The target is a HAD hydrolase family protein from Chloroflexota.

Target sequence: MRKLNIFFDVDNTLLMWDGSLRNHTRDVFQRILDQGHLIYIWSGVGIRRWEMEVNKLDHYVTDYFIKPLYDHRARLPKLGVTVEPDFVIDDHRSVVEVFGGYHIPDIATPDDEELLRVAEAIEARARGEPDGESPRLIPSDGQPPTVQG

Starting antibody Fv: VH: DVQLQESGPSLVKPSQTLSLTCSVTGDFRLVYKLSWIRKFPGNRLEYMGYVFSKDGAYYNPSLKSRISITRDTSKNQYYLDLNSVTTEDTATYYCANLQRHYWGQGTLVTVSA VL: DIVLTQSPATLSVTPGNSVSLSCRASQSVLELLHWYQQKSHESPRLLIKAADFRMSGIPSRFSGSGSGTDFTLSINSVETEDFGMYFCQQSYGSLVTFGGGTKLEIK

Computed backbone of the complex, before any changes:
Amino acid sequence: MRKLNIFFDVDNTLLMWDGSLRNHTRDVFQRILDQGHLIYIWSGVGIRRWEMEVNKLDHYVTDYFIKPLYDHRARLPKLGVTVEPDFVIDDHRSVVEVFGGYHIPDIATPDDEELLRVAEAIEARARGEPDGESPRLIPSDGQPPTVQG
Amino acid sequence: DVQLQESGPSLVKPSQTLSLTCSVTGDFRLVYKLSWIRKFPGNRLEYMGYVFSKDGAYYNPSLKSRISITRDTSKNQYYLDLNSVTTEDTATYYCANLQRHYWGQGTLVTVSA
Amino acid sequence: DIVLTQSPATLSVTPGNSVSLSCRASQSVLELLHWYQQKSHESPRLLIKAADFRMSGIPSRFSGSGSGTDFTLSINSVETEDFGMYFCQQSYGSLVTFGGGTKLEIK
């Protein structure tokens, strides 16, 4: 089983429009860590450590970065991103198309279960299984990693 | 689209609490993270803090002992409370969403005896 | 606190001439440096975000450059509507800070 660097966006991914945490965030974070993966938080608007601390999620998080909004691979070094994203969860499709991952809806209903689908997708990708049929599950662009490990 | 409007007293006495309201018209979801910024005489801007959830806020450390920023989503309103004011708190107060670049018109608050 | 130092404090210019405004940060803010214009009795107006991204509706005579600690706002062929205050702002962490401002005035 392959260990992955899992990158989560914050706004409209983990924290919804009313400031509430998307359903299943804590359980899914624990599930990801139990599988031996690492969790990173990134955002284009700044370092989001405070929001993770307020929601008592910071102990799951390995590190925090500024997310590239364009030229995604090329900008990782100058933004100080020291690890290669293996699986990205984001409501903006463009960054997911570069690194691979899950294009999560930017709106959650009260019964939202999207993060459970994310957890399943990460587990399948880590086992080397074919992606499911979800249009939200996106392969990487296939370019070489920018960040030297 | 969204409009932000500050309201509250224009004159507050020293040692009292300054209380301001930011009213939102339009889609409140676009401004769920709301900041307060003030502009002093002499054009210096100071970031005061933001609220992003019912219990989640960040405060400028220089104000932390005196400031509270809160919200009421049922009224589409945000609030600033600044305790124990002095004349040094005289400023124009703005509410803003810096992520989506919405600013209120600002309200001048004078602190004097 | 990340301190932003703007220079010059005042810039007197004849319309039609070009100017450059400086903002220096006390530590790297990467590209998370933004430029605002504020005219008398108005709210701040965002011109440039993330060092060099000009906002929709902002005239092309405005441009931004820089990264890390040194940033520049350029105004080519200043027009009379451009006079007012200009502030830089950083958003790297939760504590936002502003520069002291540059006043652009008619010569």

All structures and binding changes described here come from computer predictions, not from measurements.

Round 1 combines H:Tyr32Asp and H:Phe52Leu. (H: and L: mark the antibody's heavy and light chains, each numbered sequentially; unprefixed residues are the target's.) In CDR-H1, H:Tyr32 hydrogen bonds to Asp11 and lies against Trp17 and Gly19, while H:Phe52 in CDR-H2 meets Leu15, Glu51 and Val54. Introduce both mutations and what you get is a steep decline in predicted binding. The variant cannot be placed reliably on the target. Losing the aromatic rings may remove too much contact surface, but their effects cannot be separated.

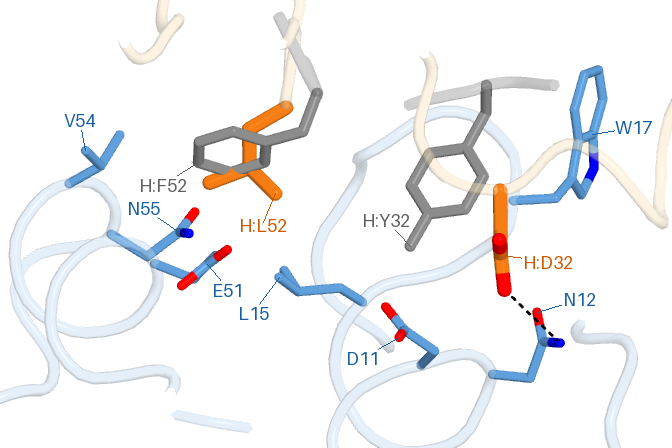
H:Tyr32Asp and H:Phe52Leu, with old side chains gray, new ones orange, and target residues including Asp11, Leu15, Trp17 and Glu51 blue. These views use one predicted model apiece and draw its polar contacts as dashes; some don't hold up in repeat predictions, and the text doesn't count them.

Round 2 returns to the starting design, still the baseline, and joins H:Phe52Leu to H:Ala57Val and L:Asp52Pro. The backbone of H:Ala57 hydrogen bonds to Trp50, and L:Asp52 in CDR-L2 grazes Tyr70. The modelled interaction between the target and this variant suffers badly. Again no dependable complex emerges. The shared leucine is a suspect, though a branched valine or a rigid proline could also distort its loop.

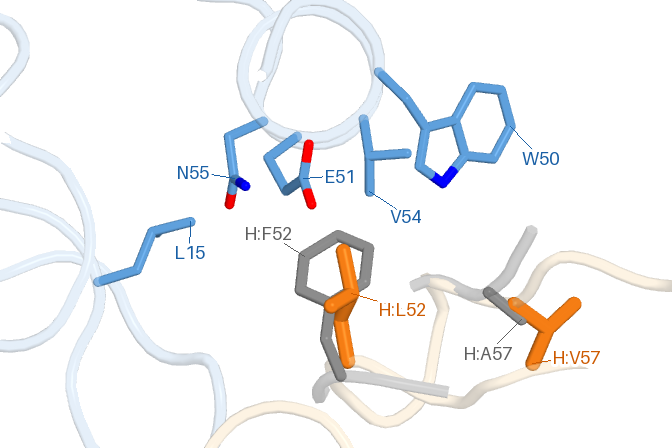
H:Phe52Leu and H:Ala57Val beside Leu15, Trp50, Glu51 and Val54.

Round 3 tries H:Gly56Asp and L:Leu30Asp. H:Gly56 in CDR-H2 just reaches Val54, and L:Leu30 in CDR-L1 rests on Ile66 and Leu79. In short, the prediction is much worse binding. The binding geometry is uncertain, but both mutations put a charge where the baseline faces hydrophobic side chains, and a carboxylate probably pays heavily to shed water there.

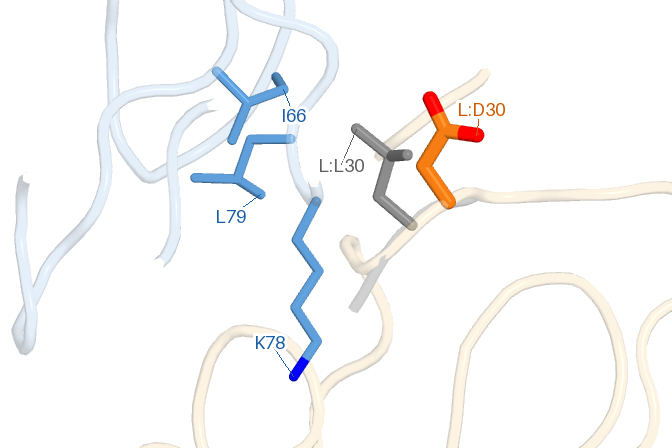
L:Leu30Asp beside Ile66, Lys78 and Leu79.

Round 4 makes L:Glu31Leu and L:Gly93Asn. L:Glu31 in CDR-L1 forms salt bridges with Arg75 and Lys78, and L:Gly93 in CDR-L3 brushes Ile47. As a result of the pair, predicted affinity increases, and this variant becomes the baseline. L:Leu31 gives up the salt bridges and settles against Leu79, L:Asn93 remains marginal, and L:Leu30 loses contact with Ile66. Exposed salt bridges often contribute little because water competes for the charges, so nonpolar contact may suit this target helix better, although neither mutation is tested alone.

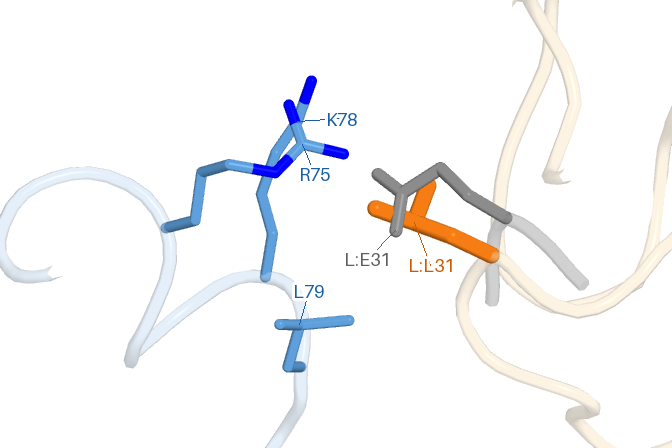
L:Glu31Leu beside Arg75, Lys78 and Leu79.

Round 5 pairs H:Tyr58Val with L:Ser91Leu. H:Tyr58 in CDR-H2 leans on Trp50, while L:Ser91 in CDR-L3 skims Val45 and Gly46. Compared with the baseline, the pair is predicted to reduce affinity sharply. H:Val58 still reaches Trp50, and L:Leu91 presses against Val45. Contacts shift elsewhere: H:Phe52 gains Trp50, for example, while framework residue H:Arg71 loses its hydrogen bond to the Asp18 backbone. Valine may cover the tryptophan poorly, or leucine may crowd the interface; the contacts do not settle which.

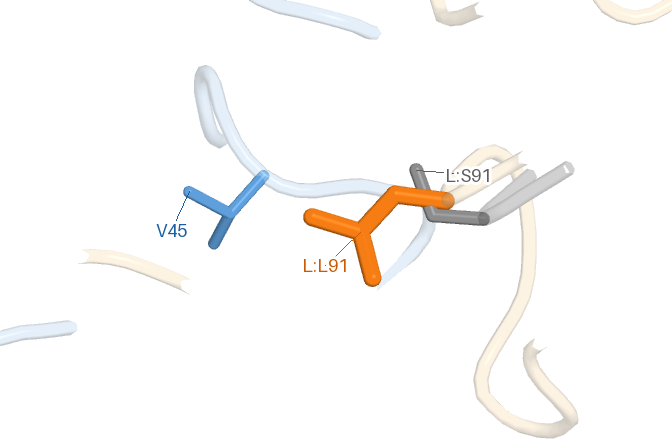
L:Ser91Leu beside Val45.

Round 6 makes a single mutation in CDR-H3, H:Gln99Asp. The glutamine hydrogen bonds to Asp11 and touches Val45. Introduce the aspartate and predicted binding improves, giving a new baseline. H:Asp99 keeps the Val45 contact but replaces the hydrogen bond with a negative charge close to Asp11. H:Tyr32 trades contact with Gly19 for closer contact with Asp11, H:Lys33 loses a salt bridge to Glu51, and H:Arg71 loses its bond to Asp18. These mostly unfavorable-looking changes do not explain the gain.

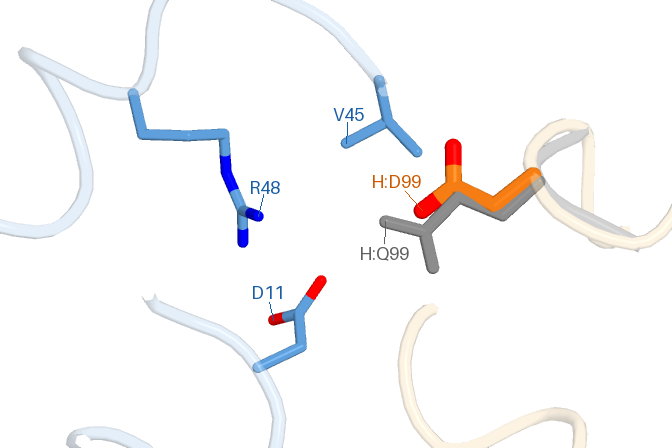
H:Gln99Asp beside Asp11, Val45 and Arg48.

Round 7 tests H:Phe52His with L:Leu31Tyr. The phenylalanine sits among Leu15, Glu51 and Val54, and the leucine lies along Lys78 and Leu79. The computed interaction with the target suffers severely, and no reliable arrangement is found. Histidine may be too polar for its partly hydrophobic site, or tyrosine too bulky against the helix.

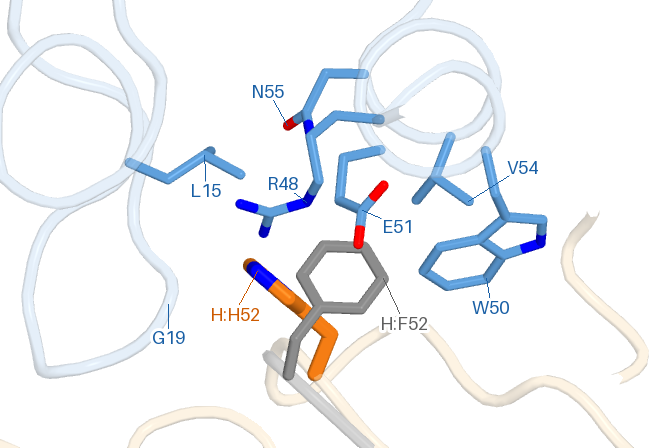
H:Phe52His beside Leu15, Trp50, Glu51 and Val54.

Round 8 alters CDR-L3 with L:Ser91Gly and L:Asn93Phe. Both old residues make only glancing contact, the serine with Val45 and Gly46, the asparagine with Ile47. The prediction, in brief, is little change, so the baseline stays. L:Gly91 remains peripheral, while L:Phe93 now lies against Ile47. Extra hydrophobic contact at this edge seems to buy little.

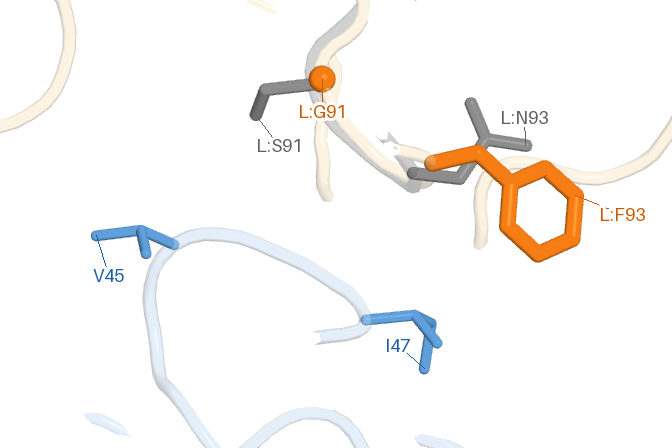
L:Ser91Gly and L:Asn93Phe beside Val45 and Ile47.

Round 9 combines H:Phe28Ser, H:Phe52Leu and the reversion H:Asp99Gln. H:Phe28 in CDR-H1 touches Trp17, H:Phe52 spans Leu15, Glu51 and Val54, and H:Asp99 sits by Asp11 and Val45. As a result of these mutations, expected affinity falls steeply. H:Ser28 makes no lasting contact, H:Leu52 retains only Leu15, and H:Ala57 loses its backbone bond to Trp50. H:Gln99 regains its bond to Asp11 and H:Lys33 its salt bridge, yet round 6 favored aspartate. Lost aromatic contact and the reversion may both contribute.

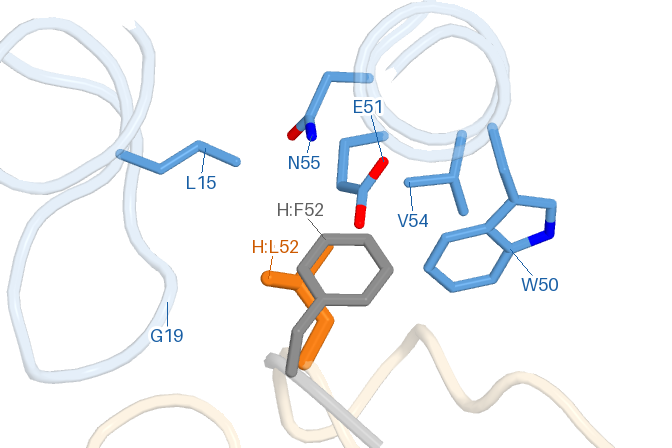
H:Phe52Leu beside Leu15, Trp50, Glu51 and Val54.

Round 10 makes L:Ser91Thr and L:Tyr92Lys. Next to the lightly engaged serine, L:Tyr92 rests on Ile47 and shares a backbone-to-backbone hydrogen bond with it. Compared with the baseline, the pair is predicted to preserve affinity, and it is not kept. L:Thr91 stays marginal, and L:Lys92 loses the packing but retains the hydrogen bond. That bond may matter more than the ring, though new contacts from H:Tyr32 to Gly19 and L:Phe53 to Tyr70 could be compensating.

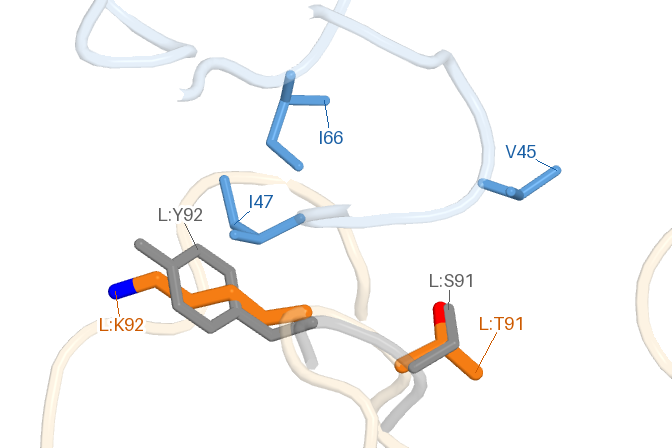
L:Ser91Thr and L:Tyr92Lys beside Val45, Ile47 and Ile66.

Round 11 removes hydroxyl groups through H:Tyr32Phe and L:Tyr92Phe. The heavy-chain tyrosine bonds to Asp11 and touches Trp17; the light-chain one engages Ile47. Introduce the phenylalanines and there is no real shift in predicted binding, leaving the baseline in place. H:Phe32 loses the hydrogen bond but contacts Asp11, Asn12 and Trp17, while L:Phe92 behaves like its predecessor. Neither hydroxyl appears essential.

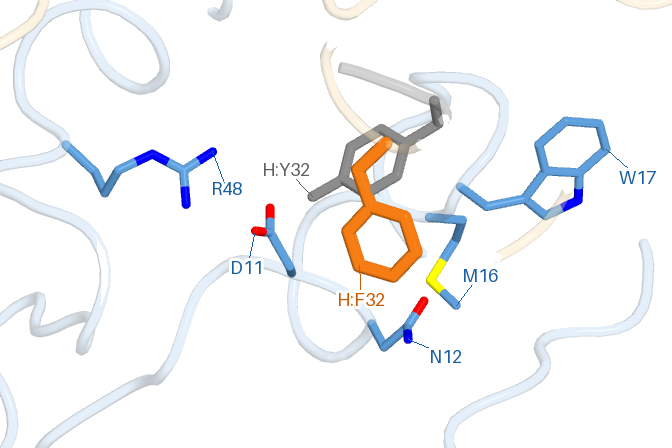
H:Tyr32Phe beside Asp11, Asn12 and Trp17.

Round 12 couples L:Ser91His to L:Tyr92Phe, replacing the residues facing Val45, Gly46 and Ile47. The modelled interaction is essentially unaffected, and the baseline stands. Histidine hardly engages Val45 and Gly46, and phenylalanine preserves the Ile47 interactions. Since a large residue is tolerated in place of L:Ser91, size there is unlikely by itself to explain round 5.

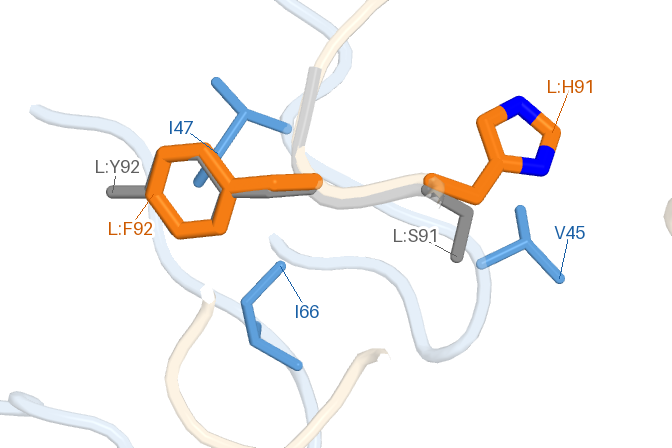
L:Ser91His and L:Tyr92Phe beside Val45, Ile47 and Ile66.

Round 13 joins H:Phe52Leu to H:Gly56Asn. The phenylalanine contacts Leu15, Glu51 and Val54, the last of which the glycine only grazes. In short, binding is expected to stay about the same, and neither mutation is kept. H:Leu52 now contacts Trp50, as does H:Tyr50, while H:Asn56 covers Val54 and H:Ala57 loses its backbone bond. Leucine is thus tolerable in some settings, perhaps here because asparagine takes over part of the ring's surface.

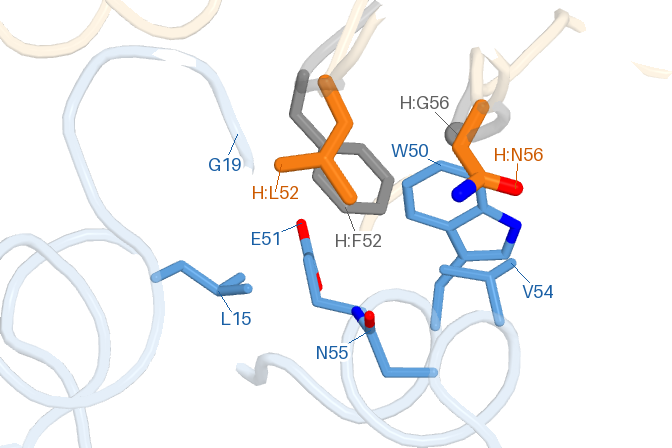
H:Phe52Leu and H:Gly56Asn beside Leu15, Trp50, Glu51 and Val54.

Round 14 brings together H:Tyr32Asn, H:Lys33Arg and L:Leu30Val. The tyrosine engages Asp11 and Trp17, its CDR-H1 neighbor H:Lys33 lies near the similarly charged Arg48, and the leucine touches Leu79. As a result of these mutations, computed affinity increases, and all three enter the baseline. H:Asn32 keeps the Asp11 hydrogen bond and the Trp17 contact. H:Arg33 lies against Arg48 and forms a salt bridge with Glu51, L:Val30 reaches Ile66 as well as Leu79, and H:Arg71 touches Asp18. Arginine's flat guanidinium group can stack with another despite their charges, especially near a carboxylate, which may help here.

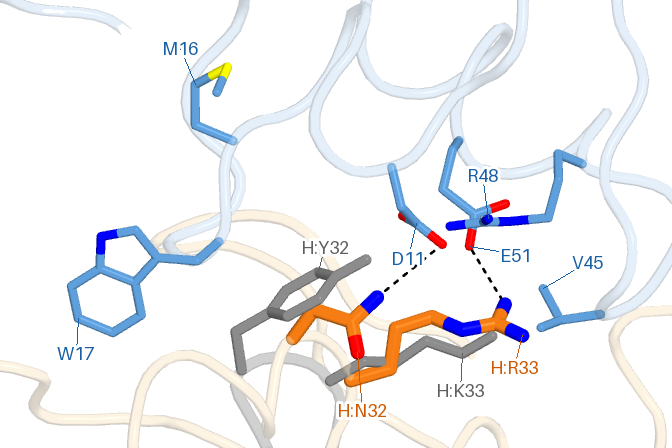
H:Tyr32Asn and H:Lys33Arg beside Asp11, Trp17, Arg48 and Glu51.

Round 15 tests the reversion L:Val30Leu, where valine contacts Ile66 and Leu79. Compared with the baseline, it is predicted to preserve affinity, so valine stays. Leucine touches only Leu79, and L:Asp52 loses a hydrogen bond to Tyr70. Because undoing this mutation makes little difference, the gain in round 14 probably comes from one or both heavy-chain changes.

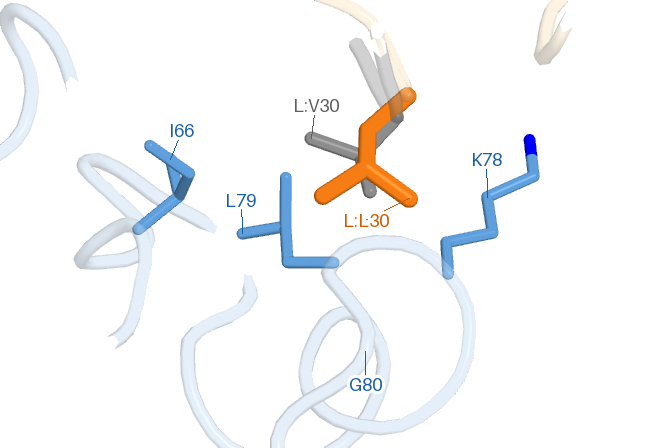
L:Val30Leu beside Ile66, Lys78, Leu79 and Gly80.

Round 16 makes L:Leu32Ile in CDR-L1, where leucine rests against Ile66. Introduce this isomer and predicted binding hardly shifts, so the baseline is retained. Isoleucine meets the same residue, suggesting that the contact is insensitive to where the side chain branches.

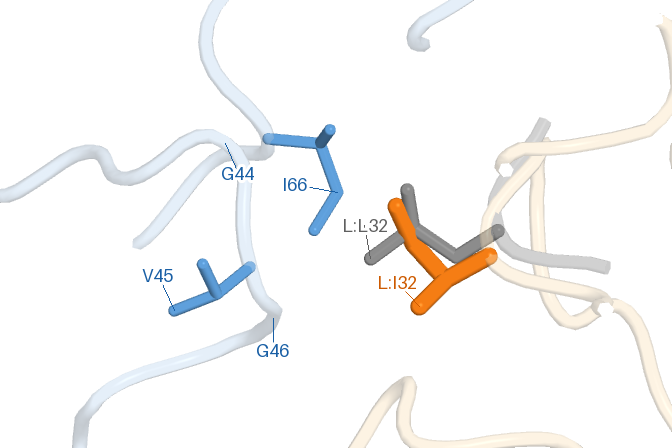
L:Leu32Ile beside Gly44, Val45, Gly46 and Ile66.

Round 17 pairs L:Asp52Glu with L:Asn93Ser. In this baseline, the aspartate hydrogen bonds to Tyr70 and forms a salt bridge with Arg75, while the asparagine brushes Ile47. The predicted interaction is largely unaffected, and the pair is not adopted. Glutamate preserves both polar interactions, and serine has no persistent target contact. Either acid seems to serve, and the dispensable asparagine points to L:Glu31Leu as the likelier contributor in round 4.

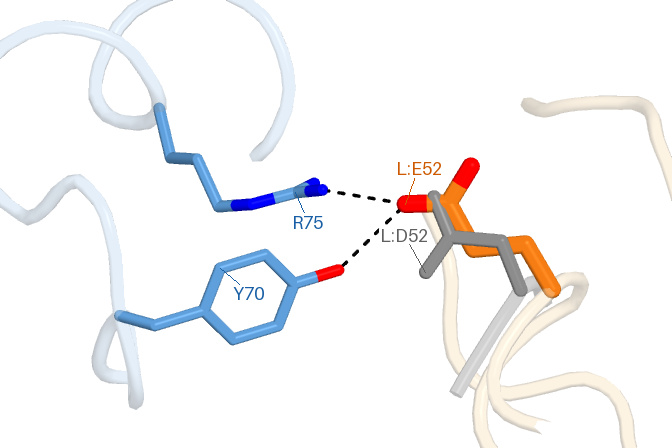
L:Asp52Glu beside Tyr70 and Arg75.

The best design overall is that of round 14, carrying H:Tyr32Asn, H:Lys33Arg, H:Gln99Asp, L:Leu30Val, L:Glu31Leu and L:Gly93Asn. It is predicted to bind far better than the starting antibody, and its interface is modelled with confidence.

Final sequence: VH: DVQLQESGPSLVKPSQTLSLTCSVTGDFRLVNRLSWIRKFPGNRLEYMGYVFSKDGAYYNPSLKSRISITRDTSKNQYYLDLNSVTTEDTATYYCANLDRHYWGQGTLVTVSA VL: DIVLTQSPATLSVTPGNSVSLSCRASQSVVLLLHWYQQKSHESPRLLIKAADFRMSGIPSRFSGSGSGTDFTLSINSVETEDFGMYFCQQSYNSLVTFGGGTKLEIK

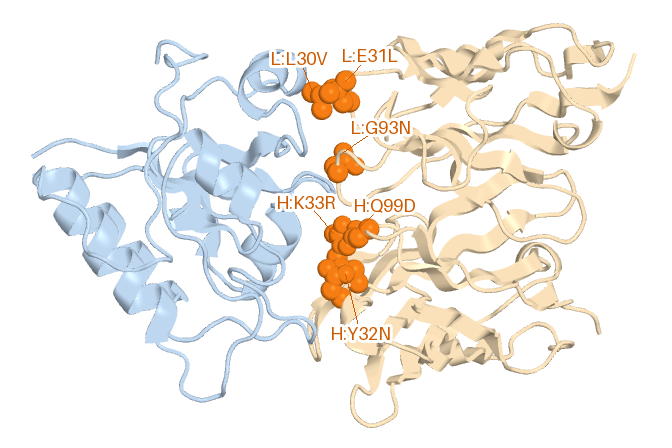
The final complex, with the target pale blue, the antibody pale orange, and side chains that differ from the start as orange spheres.

For this target, the predictions favor a heavy chain that covers nonpolar surface with aromatic rings: H:Phe28 on Trp17, H:Phe52 between Leu15 and Val54, and H:Tyr58 on Trp50. Among these lie polar partners, with H:Asn32 bonding to Asp11 and H:Arg33 meeting Arg48 and Glu51, a pair favored together but never separated. Aspartate is preferred to glutamine at H:99, for reasons the contacts leave open.

On the light chain, the predictions favor aliphatic side chains at L:30, L:31 and L:32 against Ile66 and Leu79. Either acid fits at L:52 near Tyr70 and Arg75, and L:91 to L:93 accept considerable variety, with the backbone bond from L:92 to Ile47 surviving each substitution tried there.

The changes to avoid are inferred from combined mutations, so individual blame is uncertain. The predictions disfavor aspartates facing hydrophobic surface at L:30 and H:56, H:Tyr58Val together with L:Ser91Leu, and most variants that replace H:Phe52, whose loss is tolerated only when leucine comes with an asparagine at H:56 that covers Val54.